Side-chain swaps in an antibody Fv against a Pyrobaculum aerophilum protein

The target is a retroviral-like aspartic protease family protein from Pyrobaculum aerophilum.

Target sequence: MIFVDYLVGHVFVKARFVGDRGDKIADALINTGATYTVIPRRLAEEIGAPRTGIYAEVKTAYGVVKLELTHVVLEIEGTRALEAVLVSDSLEIPLIGVRTLEGL

Starting Fv, numbered sequentially along each chain: VH: EVQLVESGGGLVQPGGSLRLSCAASGFDIDGYNIHWVRKAPGKGLEWVARISVFRDIKRYADSVKGRFTISADTSKNTAYLQMNSLRAEDTAVYYCSRSDAYLYPNLDYWGQGTLVTVSS VL: DIQMTQSPSSLSASVGDRVTITCRASQDINFSLAWYQEKPGKAPKLLIYSADSLASGVPSRFSGSRSGTDFTLTISSLQPEDFATYYCQQHGGYPYTFGQGTKVEIK

Computed backbone of the complex, before any changes:
């Protein structure tokens, strides 16, 4: 079960998301209340992140949502890593999770 | 208790304008998305617009894009729908509703609606 | 835009009947599908979210399911308070769209 907490402190970072078809730089919200990074579906499609058909259940304060797993190369302040990320159909800005922060 | 109360509906001629208000209580709109959904006579529900209040990110249905503007005033805990260039097909009961600003997009609380009639 | 095709447009049923309503999305929306109940003169009420999750305070006789782009709302044993209009709604992409609605009437 993956938990997401969006409260307390809004810290943004510029992040570069690289997929199979291209890349995009976006302002992303640092979310230390979440294990995995979550990206908007529009962003995933724009960069060609693969469709896996593998879904994770994510518990939020309001209910459980089901988000597709994929992978991207993520670059923050010149440091790059291949990251497993979740894709949300409703999210407008990326949320950077703890696992991503620890891997950079 | 979470409440949403719509106001500002009424009778208006085609080409006219109205501004709807959605006054929120029991929560701060800054942490939520506020939506407008309408139901025209004899028709089903139609999503109209949404504002993500914290980031001021706005989305519109194609049928209203360019004519309607959604906005929010956090100091009054109120969202607005400015409706310009009104047409007969805009006649409907207009509801406001809320959702979480991030991952939970479902419309969990709704107001009682306000009627907009566009008629000569 | 993502089109939601809901069927039937209406149905008649008796108390105790099992009722099934379907929606088909014009493209893949994953689990981004909710079901709402509307009664005359009242705002819609969320019943099912994430395709198959029961909203808070909703009786367990309501359930949802997904098979690809086909979604089903089931009422296992219809009660008098369940006579209403039901809508599916997708949030897999903007603009959000509703199905046309299914009116459930007393037989």
């Amino acid at each position: 079960m993956i938990f997401v907490d969006y409260l307390v402190g809004h810290v943004f970072v510029k992040a570069r998301f690289v997929g199979d078809r291209g890349d995009k730089i976006a302002d992303a919200l640092i979310n230390t209340g979440a294990t995995y990074t979550v990206i908007p579906r529009r962003l995933a499609e724009e960069i060609g992140a693969p469709r896996t058909g593998i879904y994770a259940e994510v518990k939020t304060a309001y209910g459980v949502v089901k988000l597709e797993l994929t992978h991207v190369v993520l670059e923050i302040e010149g440091t790059r890593a291949l990251e497993a990320v979740l894709v949300s159909d409703s999210l407008e800005i990326p949320l950077i999770g703890v696992r991503t922060l620890e891997g950079l | 208790e979470v409440q949403l109360v719509e106001s500002g509906g009424g009778l208006v001629q085609p080409g006219g304008s109205l501004r709807l208000s959605c006054a929120a209580s029991g929560f701060d709109i800054d942490g939520y998305n506020i939506h407008w959904v309408r139901k025209a006579p004899g028709k089903g529900l139609e999503w109209v617009a949404r504002i993500s209040v914290f980031r001021d990110i706005k989305r519109y249905a194609d049928s209203v894009k360019g004519r309607f503007t959604i906005s929010a005033d956090t100091s009054k805990n109120t969202a607005y729908l400015q409706m310009n260039s009104l047409r007969a097909e805009d006649t409907a009961v207009y509801y406001c509703s809320r959702s979480d600003a991030y991952l939970y997009p479902n419309l969990d609380y709704w107001g009682q609606g306000t009627l907009v009639t566009v008629s000569s | 835009d993502i089109q939601m095709t809901q069927s039937p447009s209406s149905l008649s049923a008796s108390v105790g009947d099992r009722v099934t309503i379907t929606c088909r999305a014009s493209q893949d929306i994953n689990f981004s599908l909710a079901w709402y109940q509307e009664k005359p003169g009242k705002a819609p009420k969320l019943l099912i979210y994430s395709a198959d999750s029961l909203a808070s305070g909703v009786p367990s006789r309501f359930s949802g399911s997904r098979s690809g782009t086909d979604f089903t709302l089931t009422i296992s044993s219809l009660q008098p308070e369940d006579f209403a209009t039901y809508y599916c709604q997708q949030h897999g992409g903007y603009p959000y769209t509703f199905g046309q609605g299914t009116k459930v009437e007393i037989k």

All structures and binding changes described here are computed predictions, not experimental observations.

Judged against the starting design, the first parent, the light-chain p.Phe31Met variant has a looser predicted hold on the target. In CDR-L1, Phe31 lies against target Tyr55 and Lys66, whereas methionine reaches only Tyr55. A flat ring probably covers this strand surface better than a flexible chain, although CDR-H3 contacts also shift. Phe31 stays.

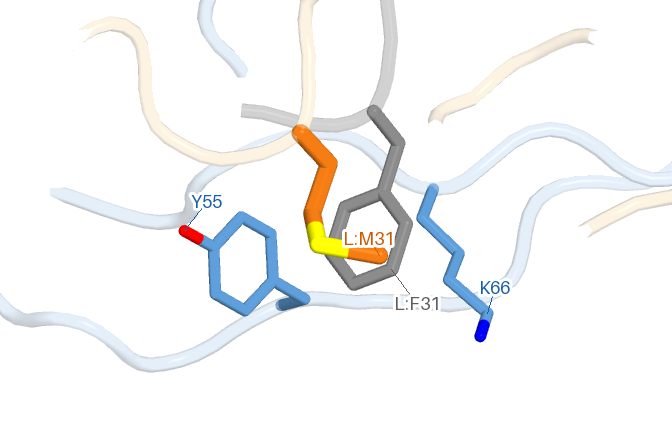
Light-chain p.Phe31Met beside target Tyr55 and Lys66, with the old side chain gray, the new one orange and target residues blue. Throughout, dashed lines are the polar contacts of just the one model drawn; the text goes by what most predictions agree on, which may be fewer bonds.

In terms of binding, light-chain p.Tyr96Ile presumably leaves the Fv on par with the parent. This CDR-L3 tyrosine only grazes target Ser90, and isoleucine makes no lasting contact, so there seems little to lose. The swap is not kept.

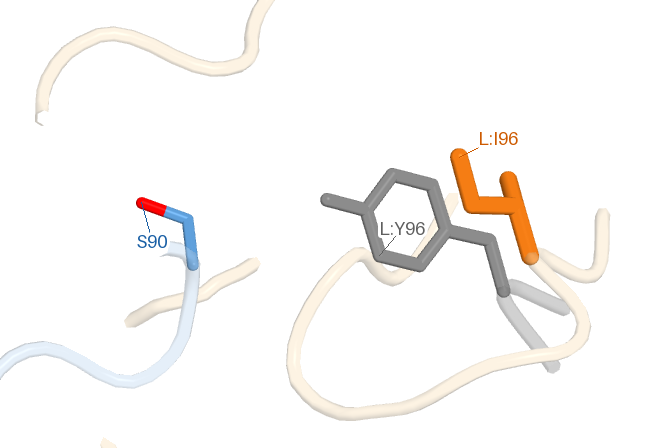
Light-chain p.Tyr96Ile near target Ser90.

The predicted effect of light-chain p.Asp52Ser on binding is detrimental. Asp52 in CDR-L2 forms a salt bridge with target Lys66, which serine reduces to a hydrogen bond. A neutral hydroxyl is evidently a poorer partner for the lysine than a carboxylate, and Asp52 remains.

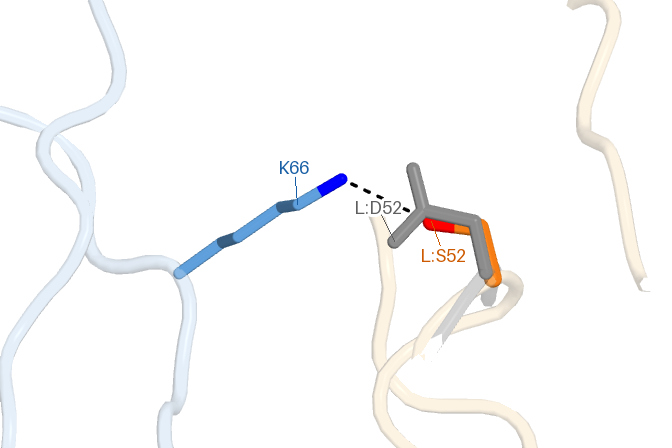
Light-chain p.Asp52Ser with target Lys66.

If heavy-chain p.Tyr102Glu is applied, binding is expected to stay flat. The CDR-H3 tyrosine packs against target Tyr6, Leu29, Leu91 and Leu95, while glutamate preserves only the backbone hydrogen bond to target Ser90. The contacts do not explain why losing so much packing costs so little. The parent is unchanged.

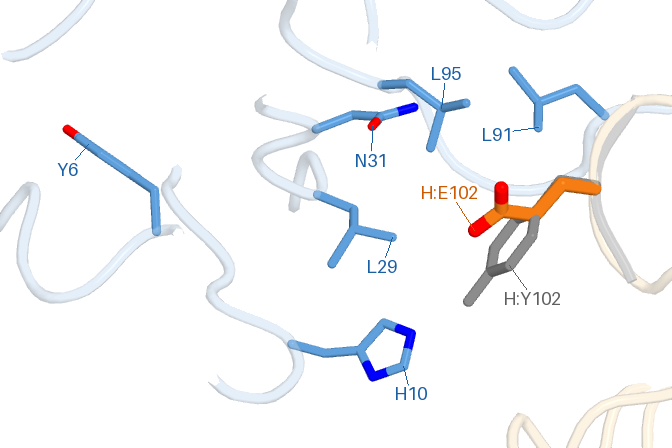
Heavy-chain p.Tyr102Glu among target Tyr6, Leu29, Leu91 and Leu95.

Compared with the parent, the heavy-chain p.Ala101Glu variant has a firmer modelled grip. Neither residue makes steady contact with the target from this CDR-H3 position, so the benefit is probably indirect. Heavy-chain Arg55 gains a salt bridge to target Glu92, and heavy-chain Tyr102 and Leu103 gain packing on target Ile93 and Leu95, respectively, while some CDR-H2 packing is lost. This variant becomes the parent.

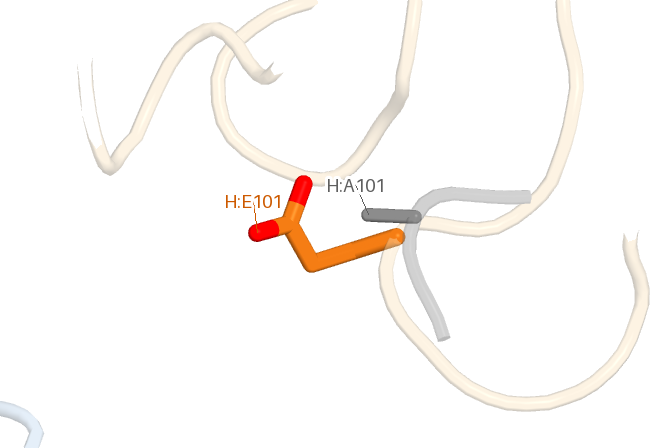
Heavy-chain p.Ala101Glu, with no target residue close enough to draw.

As a binder, the heavy-chain p.Phe54Leu variant is presumably inferior to the parent. Phe54 in CDR-H2 rests on target His10 and Phe12, but leucine merely brushes His10, and the bridge from heavy-chain Arg55 to target Glu92 disappears. These target rings appear to suit a larger, aromatic partner. Phe54 is retained.

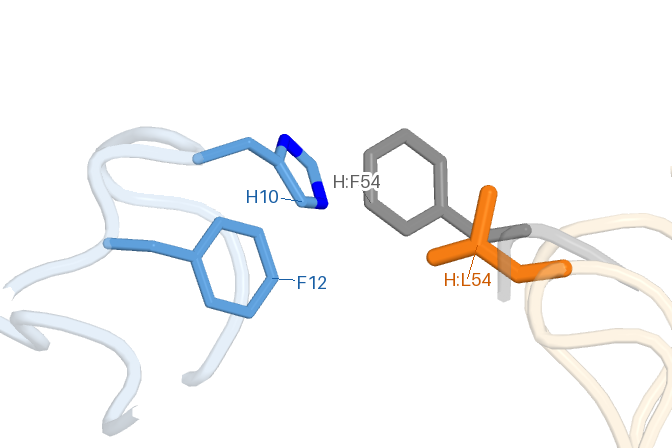
Heavy-chain p.Phe54Leu facing target His10 and Phe12.

The computed effect of heavy-chain p.Arg50Tyr is strongly detrimental. Arg50 in CDR-H2 forms a salt bridge with target Glu92. The variant cannot be placed reliably on the target, so its contacts are unknown, but losing the positive charge is a plausible cause. The swap is dropped.

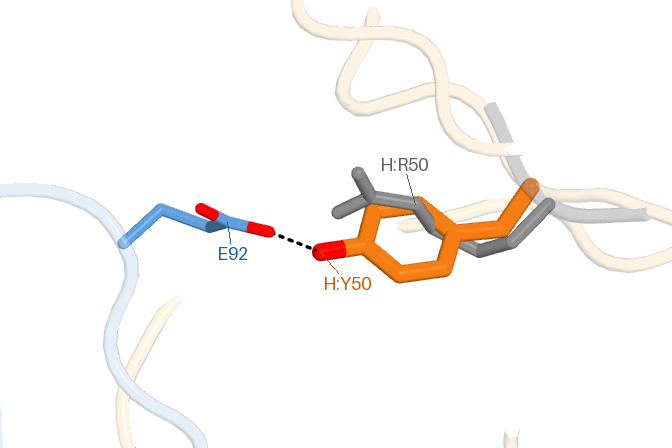
Heavy-chain p.Arg50Tyr near target Glu92.

With heavy-chain p.Tyr102Ser, binding is predicted to fall sharply. In the current parent, Tyr102 packs against target Leu7, Leu29, Leu91, Ile93 and Leu95 and hydrogen-bonds to target His10. Serine touches only target Tyr6, and the bridge from heavy-chain Arg55 to target Glu92 is lost. Uncovering the hydrophobic patch may be costly, but glutamate was tolerated in the earlier parent, so packing alone cannot be the explanation. Tyr102 stays.

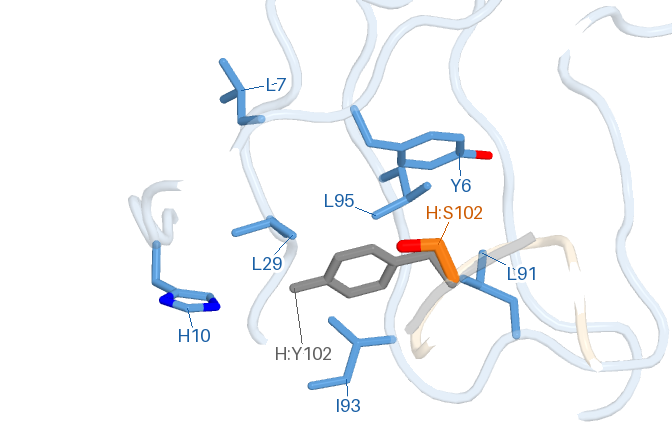
Heavy-chain p.Tyr102Ser with target Tyr6, Leu7, His10, Leu29, Leu91, Ile93 and Leu95.

Judged against the parent, the heavy-chain p.Tyr104Gly variant has a far looser predicted hold. Tyr104 in CDR-H3 lies on target Tyr62 and Gly63, and the variant yields no trustworthy bound structure. Glycine removes the ring and may also make the loop too flexible. The parent stands.

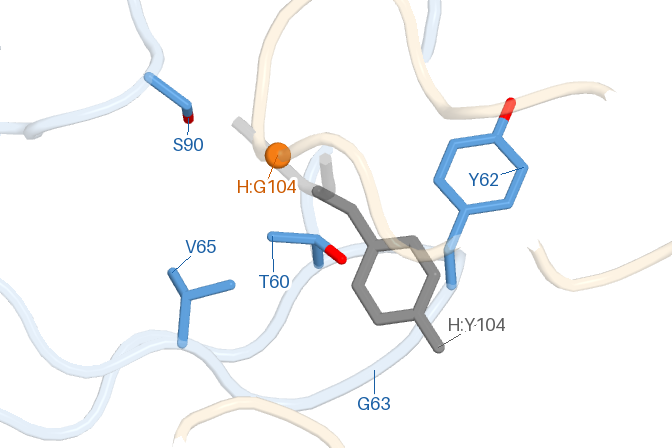
Heavy-chain p.Tyr104Gly laid onto the parent's pose, near target Tyr62 and Gly63.

For binding, light-chain p.Asn30Asp presumably makes the Fv far inferior to the parent. Asn30 in CDR-L1 hydrogen-bonds to target Arg51, Tyr55 and Asp89. Aspartate keeps the Tyr55 contacts and gains salt bridges to target Arg41 and Arg51, but puts a negative charge beside Asp89. That repulsion, along with loss of the bridge from heavy-chain Arg55 to target Glu92, may outweigh the gains. Asn30 is kept.

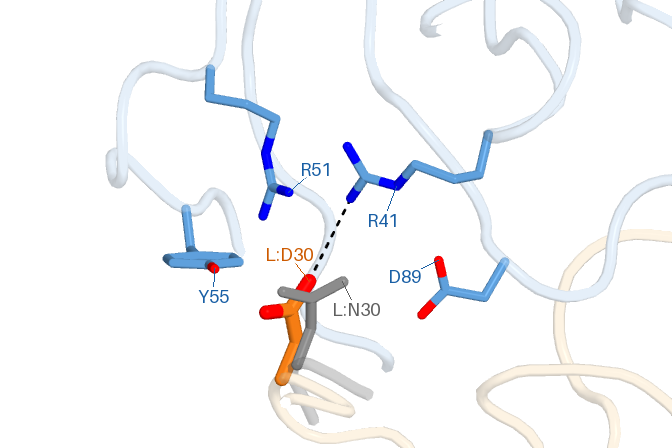
Light-chain p.Asn30Asp among target Arg41, Arg51, Tyr55 and Asp89.

The modelled effect of heavy-chain p.Tyr102Leu is unfavorable. Leucine still packs on target Leu91 and Leu95, but gives up target Leu7, Leu29 and Ile93 and the hydrogen bond to target His10. Partial coverage could explain why it suffers less than serine, though the tolerated glutamate rules out a simple preference for hydrophobic bulk. Tyr102 remains.

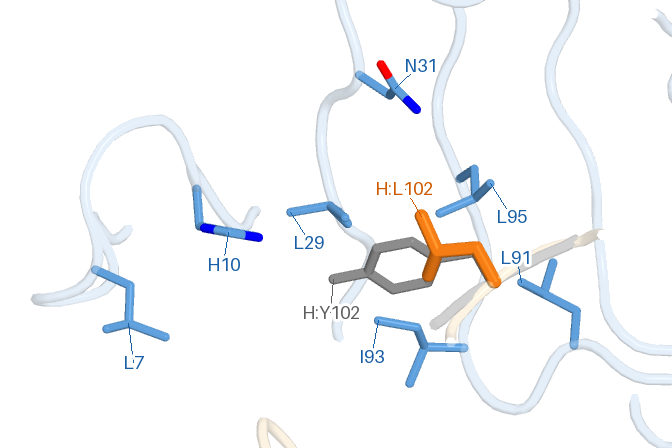
Heavy-chain p.Tyr102Leu with target Leu7, His10, Leu29, Leu91, Ile93 and Leu95.

If heavy-chain p.Tyr104Phe is applied, binding is expected to go up. Phenylalanine preserves the packing on target Tyr62 and Gly63, while light-chain Asp28 loses its salt bridge to target Arg51. These contacts do not account for the gain. Taken with the glycine variant, the result suggests that the ring matters and that its hydroxyl, lacking a target partner, is better removed. This variant is the new parent.

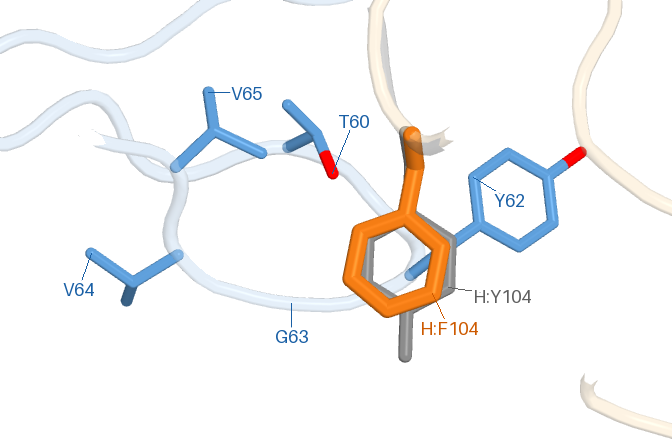
Heavy-chain p.Tyr104Phe beside target Thr60, Tyr62, Gly63, Val64 and Val65.

Relative to that parent, the heavy-chain p.Leu103Phe variant has a much weaker computed grip. Leu103 in CDR-H3 sits among target Val4, Tyr6, Thr60, Leu91 and Leu95, with a backbone hydrogen bond to Tyr6. Phenylalanine reaches target Val38, Val65, Leu67 and Ser88 but loses Thr60 and Leu91, and the backbone bond moves to target Ser90. Heavy-chain Tyr32 and Asp100 also stop packing on target Tyr62. The larger ring probably unseats the loop, and Leu103 stays.

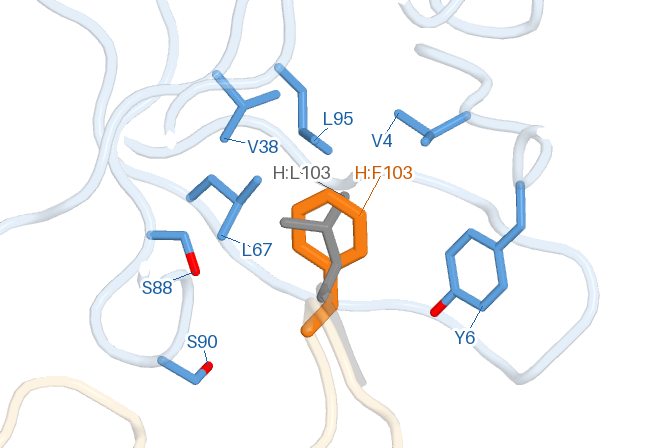
Heavy-chain p.Leu103Phe among target Val4, Tyr6, Val38, Leu67, Ser88, Ser90 and Leu95.

In terms of binding, light-chain p.Ser53Tyr presumably makes the Fv superior to the parent. Ser53 in CDR-L2 scarcely reaches target Val64. Tyrosine packs on target Glu57, Val64 and Lys66 and hydrogen-bonds to Glu57, apparently putting both ring and hydroxyl to use on these strands. The swap is carried forward.

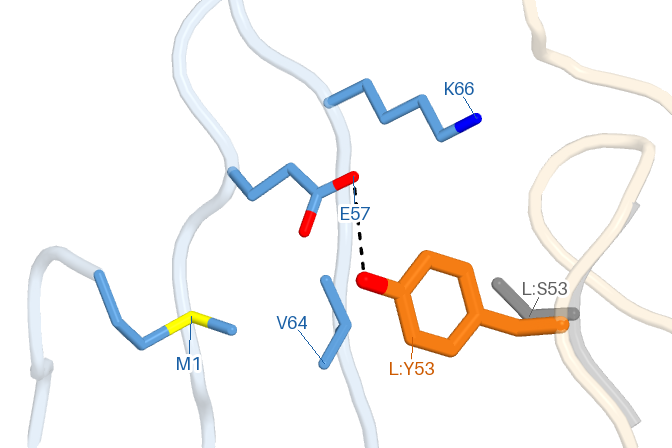
Light-chain p.Ser53Tyr with target Glu57, Val64 and Lys66.

The predicted effect of heavy-chain p.Tyr32Phe is neutral. In CDR-H1, phenylalanine keeps the packing on target Tyr62 but loses the hydrogen bond to it, which therefore seems to contribute little. The swap is not adopted.

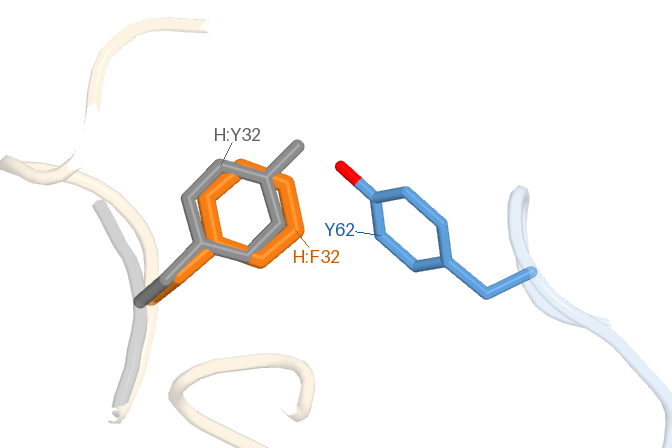
Heavy-chain p.Tyr32Phe against target Tyr62.

The best design combines heavy-chain p.Ala101Glu and p.Tyr104Phe with light-chain p.Ser53Tyr. It is predicted to bind far better than the starting Fv, and its interface is modelled with confidence.

Final sequence: VH: EVQLVESGGGLVQPGGSLRLSCAASGFDIDGYNIHWVRKAPGKGLEWVARISVFRDIKRYADSVKGRFTISADTSKNTAYLQMNSLRAEDTAVYYCSRSDEYLFPNLDYWGQGTLVTVSS VL: DIQMTQSPSSLSASVGDRVTITCRASQDINFSLAWYQEKPGKAPKLLIYSADYLASGVPSRFSGSRSGTDFTLTISSLQPEDFATYYCQQHGGYPYTFGQGTKVEIK

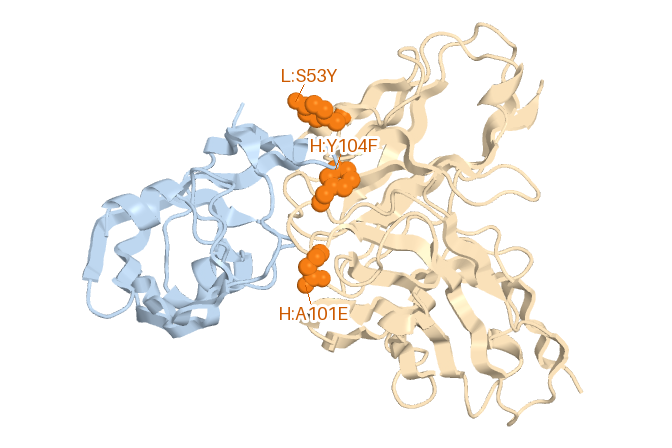
The final complex, with the target pale blue, the Fv pale orange and side chains that differ from the start as orange spheres.

The predictions favor a closely fitted CDR-H3 on the target's hydrophobic surface: leucine at heavy-chain 103 against target Val4, Tyr6, Leu91 and Leu95, phenylalanine at heavy-chain 104 over target Tyr62 and Gly63, and glutamate at heavy-chain 101 in an apparently indirect role. At heavy-chain 102 they prefer tyrosine to serine or leucine, although glutamate matched it in the starting design. They also favor aromatic rings at heavy-chain 54, facing target His10 and Phe12, and at light-chain 31 and 53 on the strands around target Lys66, where Tyr53 also bonds to target Glu57.

Among polar contacts, the predictions favor heavy-chain Arg50 opposite target Glu92, which heavy-chain Arg55 and Arg59 also engage, light-chain Asp52 opposite target Lys66, and neutral light-chain Asn30 between target Arg51 and Asp89. Light-chain 96 and the hydroxyl of heavy-chain Tyr32 appear to matter little. The changes to avoid, by these predictions, are neutralizing heavy-chain Arg50 or light-chain Asp52, placing an acid beside target Asp89, replacing the favored rings with smaller or more flexible side chains, and putting a bulky ring at heavy-chain 103.